The target is a ParB/Sulfiredoxin domain-containing protein from Ostreidae.

Target sequence: MGNGESVVYKYPSEIRFTHDSIQSNFRDGHSIPETFRQILMKKIAVESLPLMEVMKHEGEWFVVRGNRRLFLFQELERRGYLKQVSVQTRNFNSDLFYKQYTSQNRGKSVRIRGYGQDSVRTELDKIWAEYQSSYCTIL

Starting minibinder sequence: MSEEELEEEIVRDIREKKRRLQELGALGGDSSALMAIVEEFMEKWERFDPEAIEELKRILQSGILDDPEELFESAYRYYMRKRARRRQ

The two are predicted to dock like this:
């Protein structure tokens, strides 16, 4: 049964990236800030998304599938919206791991292509502030 | 056809489409060819379960998925949650 296929709970902040950068958009889809907004508005449920897949390497958990989700989940966690998430663990496999591993900072952060890092977070902060204001008004 | 029989058929198709994606990816298929399989799945089942297909379209449009195969993982999770709710 499920060797290397355990589902466990982890904080997004316990997980490191494998990619050095990710694109802000998938094809003609929403940008990362718009996806963040959709999650806050309950139009996308976190539990509807496929599990991120993680491998342990040199004492750290790395995402081998789900770098975009990891970024969003860490930004949601940072602001208190999200705590632990379910993830699928995989036994370490060097070929699979290094196929993904392009990070130049041991997976501590990821860059968003086409934007400065500060510009993405500034936009997320604005969306978060709007959400907080709207949430308090409605309640 | 019963709702359970329909869902079993859809889940079977999810597995088949995922297998085709994995096989095509192993042969070097490009992202266009992989997306064609996703579109085939959605077109096939939209009239039978429009609510499920609408949710999958929102997930796909969001850009949060790393690759087309993950849409089938979302589809699988959708139907597993639906089964779990029915058992309650």

All structures and binding outcomes described here are predicted by computation rather than measured.

The first candidate carries R77K in helix 4 of the binder, where arginine hydrogen-bonds to the backbone of target E47 and L49 and rests against L51. The modelled interface deteriorates, and R77 is kept. Lysine preserves the backbone bonds but loses L51, which suggests that the broad, flat guanidinium group is useful for packing as well as for hydrogen bonding.

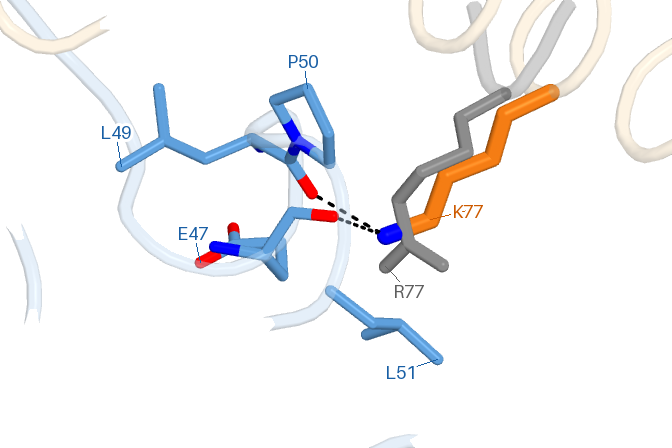
R77K beside target E47, L49, P50 and L51, with the old side chain in gray, the new one in orange and target residues in blue. Each close-up shows one of several predicted models, with close polar atoms joined by dashes; a bond that most other predictions lack is treated as absent in the text.

L65F alters a leucine in the binder loop between helices 3 and 4 that lies against target P50. The replacement is predicted to impair binding severely and is discarded. The binder can no longer be placed reliably on the target, so no new contacts can be described; possibly the space beside P50 cannot accept a rigid aromatic ring.

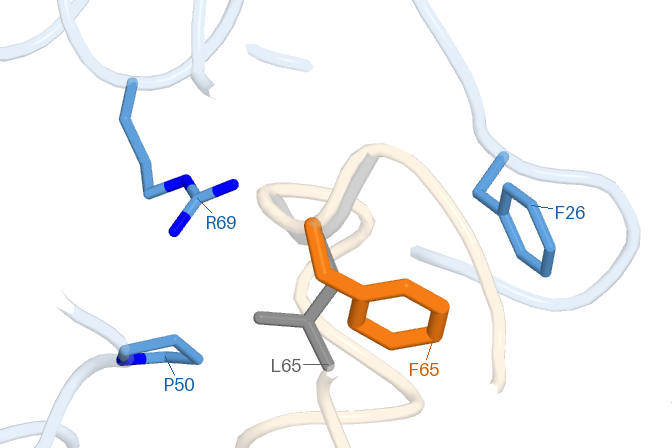
L65F with target F26, P50 and R69.

In helix 2, V38I adds a carbon to a binder valine that has no persistent contact with the target. The candidate is superior by the score and becomes the best design so far. Isoleucine makes no lasting contact either, so the contacts do not explain the gain, although better packing within the binder is conceivable.

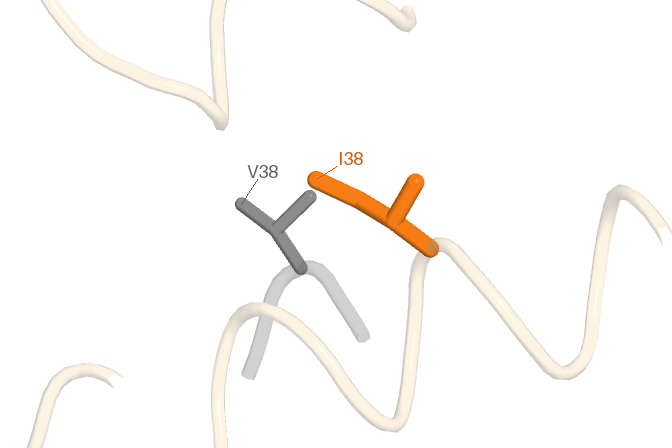
V38I, with no target residue near enough to be drawn.

With I38 carried forward, E55M replaces a helix 3 glutamate that touches target I44 and hydrogen-bonds to S48 and the backbone of A45. Predicted binding is essentially unchanged, and E55 stays. Methionine packs against target S48 without those hydrogen bonds. Elsewhere, binder I59 shifts from target I44 to S48, binder R58 loses I44, binder E73 exchanges P50 packing for a salt bridge to R65, and binder R81 gains a bond to the E47 backbone. These gains and losses may roughly cancel.

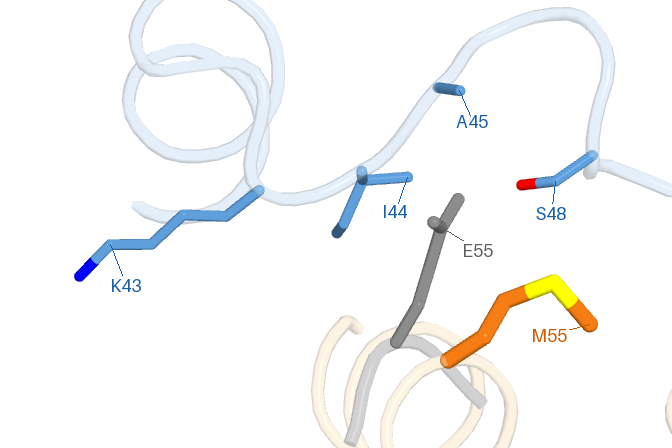
E55M among target K43, I44, A45 and S48.

D67A removes a carboxylate in the binder loop that forms a salt bridge with target R65. The change is computed to be neutral and is not adopted. Alanine has no stable partner on the target, so the bridge appears dispensable, perhaps because binder E70 also pairs with R65.

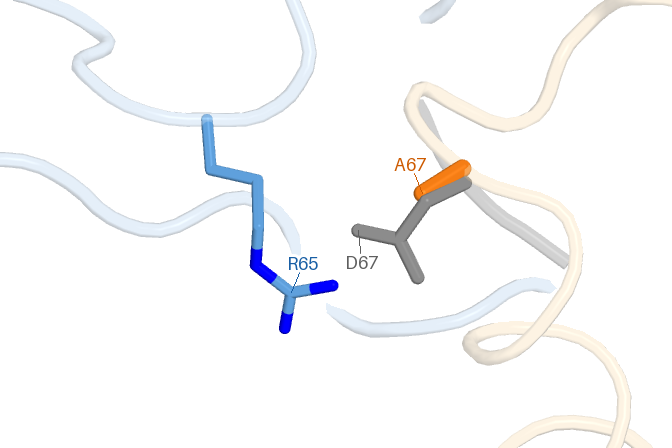
D67A next to target R65.

Binder S62, at the end of helix 3, sits against target T35 and makes a backbone hydrogen bond to it. With S62N, the design is predicted to bind far more weakly, so serine is retained. Asparagine keeps those contacts and adds hydrogen bonds to target H30 and T35, along with packing on H30. However, binder E55 loses its bond to target A45, binder R58 and I64 lose target I44 and L72 respectively, and binder E73 approaches the like-charged target E53 while gaining a bridge to R65. The larger side chain probably shifts the binder, making local contacts at the expense of the wider fit.

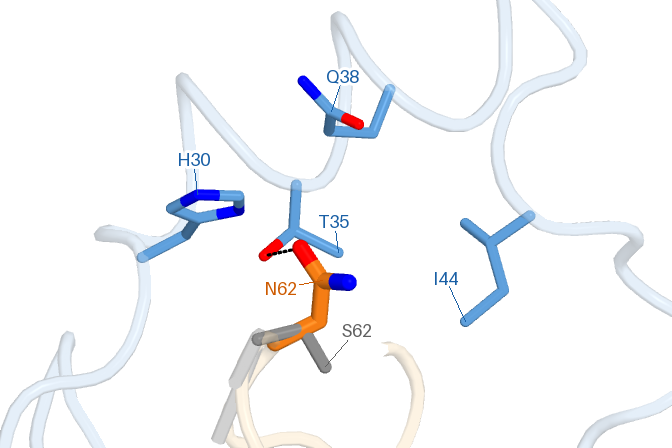
S62N with target H30, T35, Q38 and I44.

G63L places a side chain on the adjacent loop glycine, whose backbone hydrogen-bonds to target R68. The result is inferior by the score, and glycine remains. Leucine holds the same bond and reaches target F26, so lost contacts do not account for the decline. The turn out of helix 3 may need a backbone shape that glycine adopts more easily.

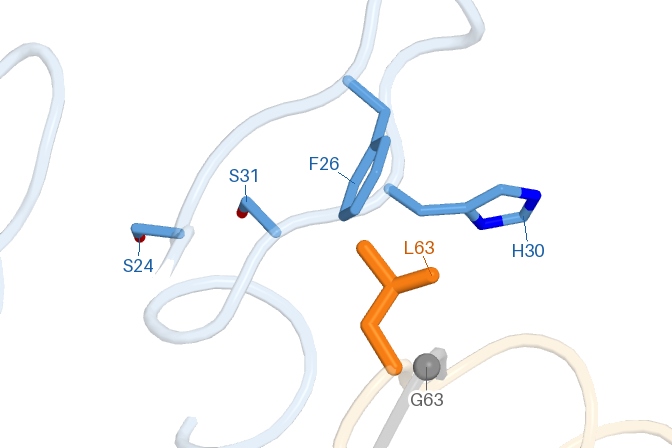
G63L near target S24, F26, H30 and S31.

The next candidate, E73D, shortens a helix 4 glutamate that leans on target P50. It is computed to be strongly unfavorable and is set aside. Aspartate has the same charge and still touches P50, leaving the size of the effect unexplained by contacts. Its shorter reach and lower helix propensity are plausible causes.

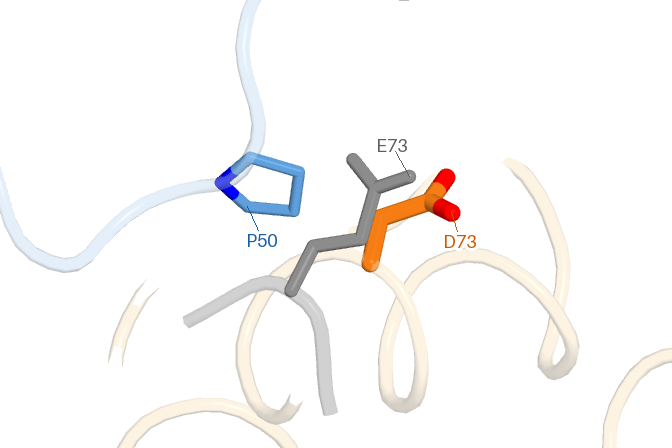
E73D beside target P50.

I64Y changes the binder loop residue that nestles among target L49, R69 and L72. The modelled interface deteriorates sharply, and I64 is kept. No dependable bound arrangement emerges for this candidate. A pocket formed by leucines and an arginine's aliphatic stem likely suits a compact hydrophobic group better than a long ring ending in a hydroxyl.

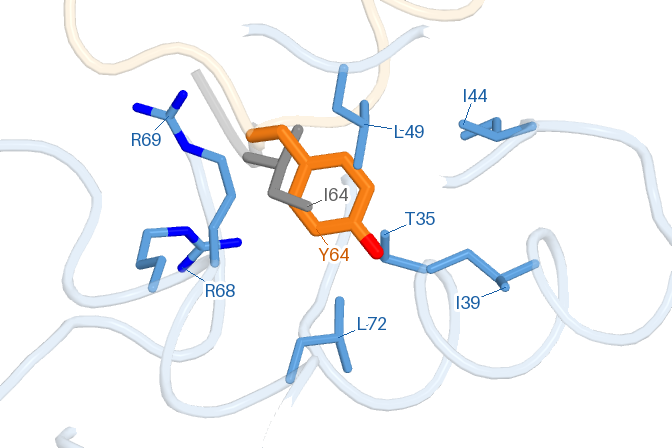
I64Y amid target T35, I39, I44, L49, R68, R69 and L72.

Y78F removes the hydroxyl from a helix 4 tyrosine that only grazes target S48. The candidate is level with the best design so far, which keeps Y78. Phenylalanine is equally peripheral, suggesting that the hydroxyl contributes little to the interface.

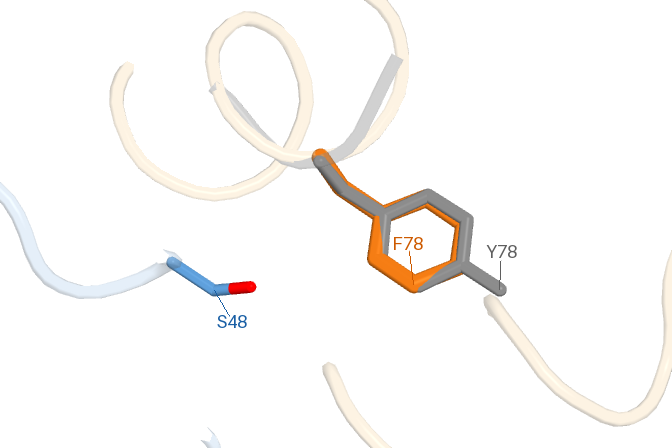
Y78F next to target S48.

In helix 3, R58L replaces an arginine that lies against target K43 and I44 and hydrogen-bonds to the K43 backbone. This replacement is predicted to improve binding and joins V38I in the best design so far. Leucine gives up the hydrogen bond but packs against both residues. It may cover this nonpolar surface with a less flexible side chain, while also removing a positive charge from beside the target lysine.

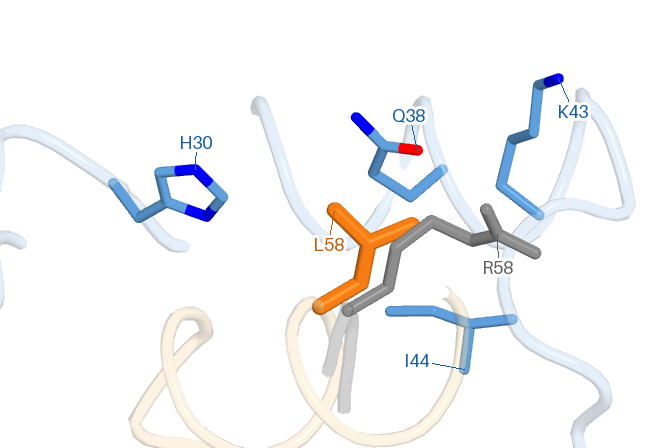
R58L with target H30, Q38, K43 and I44.

On the V38I/R58L background, Q61K puts a positive charge where a helix 3 glutamine meets target H30. The modelled interface is neither better nor worse, and Q61 stays. Lysine keeps the packing and shows a backbone hydrogen bond to H30, an addition that seems to matter little.

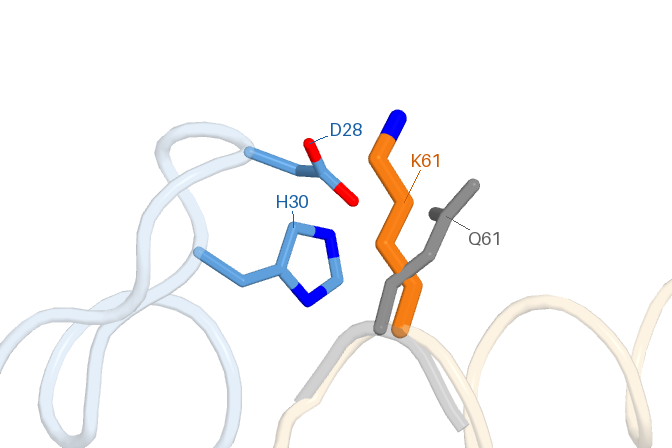
Q61K beside target D28 and H30.

E55L substitutes leucine for the helix 3 glutamate that packs against target I44 and bonds to S48 and the A45 backbone. The candidate is predicted to bind more weakly and is dropped. Leucine retains only the I44 contact. Since methionine was tolerated without the hydrogen bonds, the likelier problem is that the shorter, branched leucine offers target S48 nothing in their place.

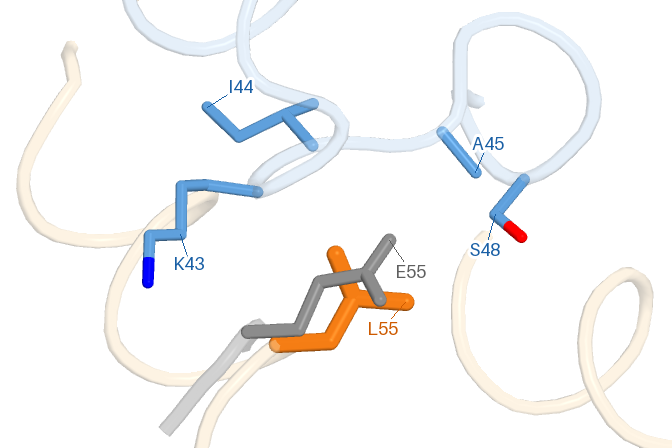
E55L among target K43, I44, A45 and S48.

D67S puts a small polar residue in place of the loop aspartate paired with target R65. Predicted binding holds steady, and the replacement is not carried forward. Like alanine, serine forms no sustained target contact, supporting the inference that this salt bridge is optional.

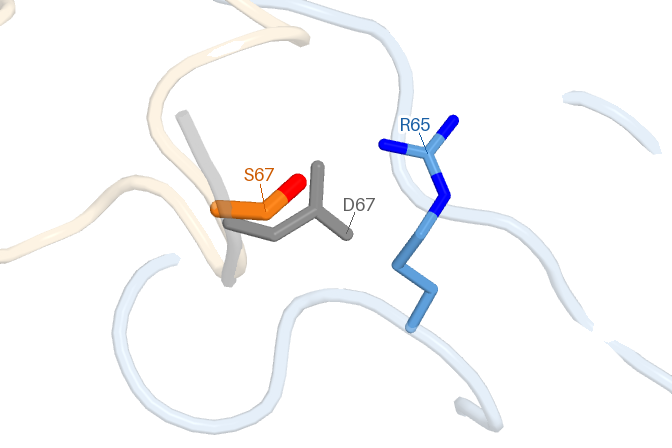
D67S next to target R65.

E55M is now made in the presence of L58, with the binder glutamate again engaging target I44, A45 and S48. The candidate is equivalent by the score, so E55 remains. Methionine lies against A45 and S48. Its flexible chain reaches S48 in both backgrounds, which may be why it can stand in for glutamate where leucine falls short.

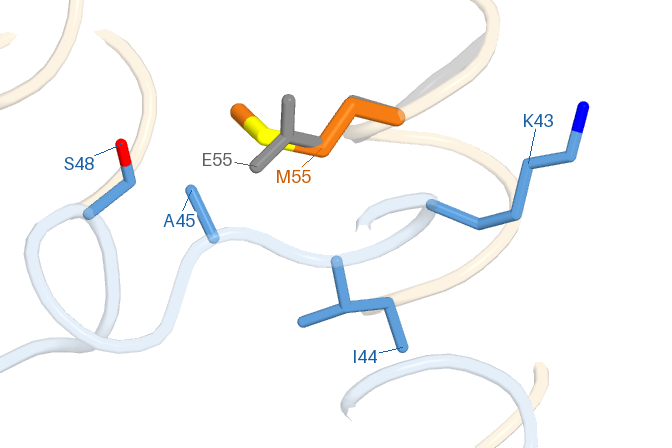
E55M with target K43, I44, A45 and S48.

E69W introduces a large aromatic residue at the start of helix 4, where glutamate makes only glancing contact with target R65. The computed effect is negligible, and E69 is retained. Tryptophan also merely brushes R65, so the position probably lies far enough toward the rim to accept bulk without benefiting from it.

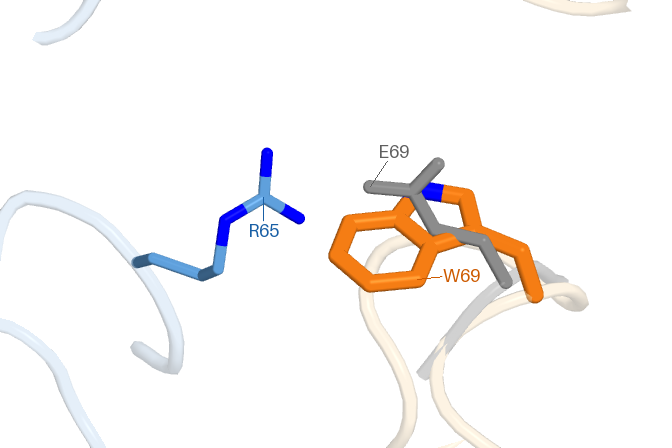
E69W beside target R65.

Q61R exchanges the helix 3 glutamine resting on target H30 for arginine. The design is predicted to bind about as tightly as before, and glutamine is kept. Arginine also rests on H30, as lysine did, implying that a long side chain supplies this contact whether it is neutral or positive.

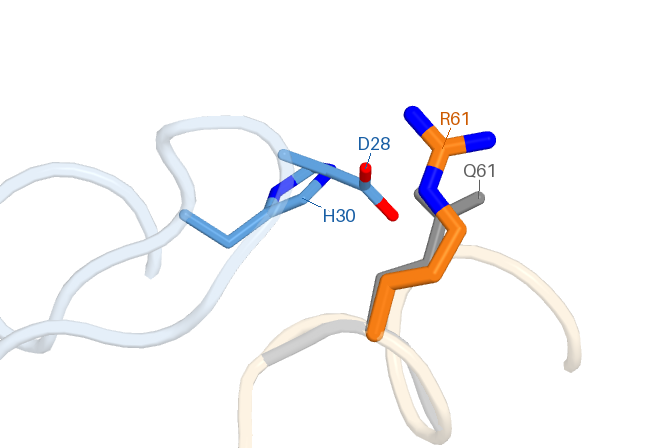
Q61R near target D28 and H30.

The best design overall is V38I/R58L, which is far superior to the starting design by the score and has a confidently predicted interface.

Final minibinder sequence: MSEEELEEEIVRDIREKKRRLQELGALGGDSSALMAIIEEFMEKWERFDPEAIEELKLILQSGILDDPEELFESAYRYYMRKRARRRQ

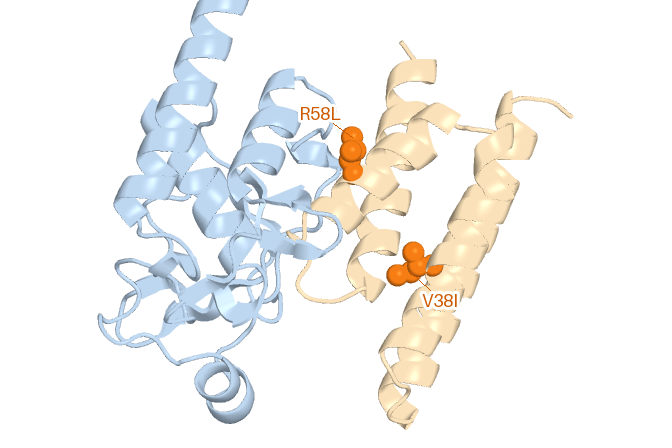
The final complex, with the target in pale blue, the binder in pale orange and the side chains changed by V38I/R58L as orange spheres.

The predictions favor a binder that meets this target with helix 3, helix 4 and a closely fitted loop between them. At the center, binder I64 occupies the site formed by target T35, L49, R68, R69 and L72, while binder L65 covers target P50. Both are best kept aliphatic, and the preceding S62 and G63 are best kept small. In helix 3, leucine is preferred to arginine at position 58 against target K43 and I44, and position 55 suits a side chain that reaches target S48, either glutamate or methionine. In helix 4, the models prefer glutamate at 73 against target P50 and arginine at 77 against target L51 and the E47 and L49 backbone. Away from the interface, isoleucine is favored over valine at binder position 38.

Other modelled contacts were not tested by replacement: binder D66 and E70 offer negative charge to the target's R65 and R69 patch, binder I59 packs against target I44, S48 and L49, and binder S74 and R81 hydrogen-bond to target S48. Binder positions 61, 67, 69 and 78 accept the replacements tried without predicted gain. The changes to avoid, by these predictions, are aromatic rings at 64 or 65, added bulk at 62 or 63, leucine at 55, and the seemingly conservative E73D and R77K, where preserving charge is not enough to preserve modelled binding.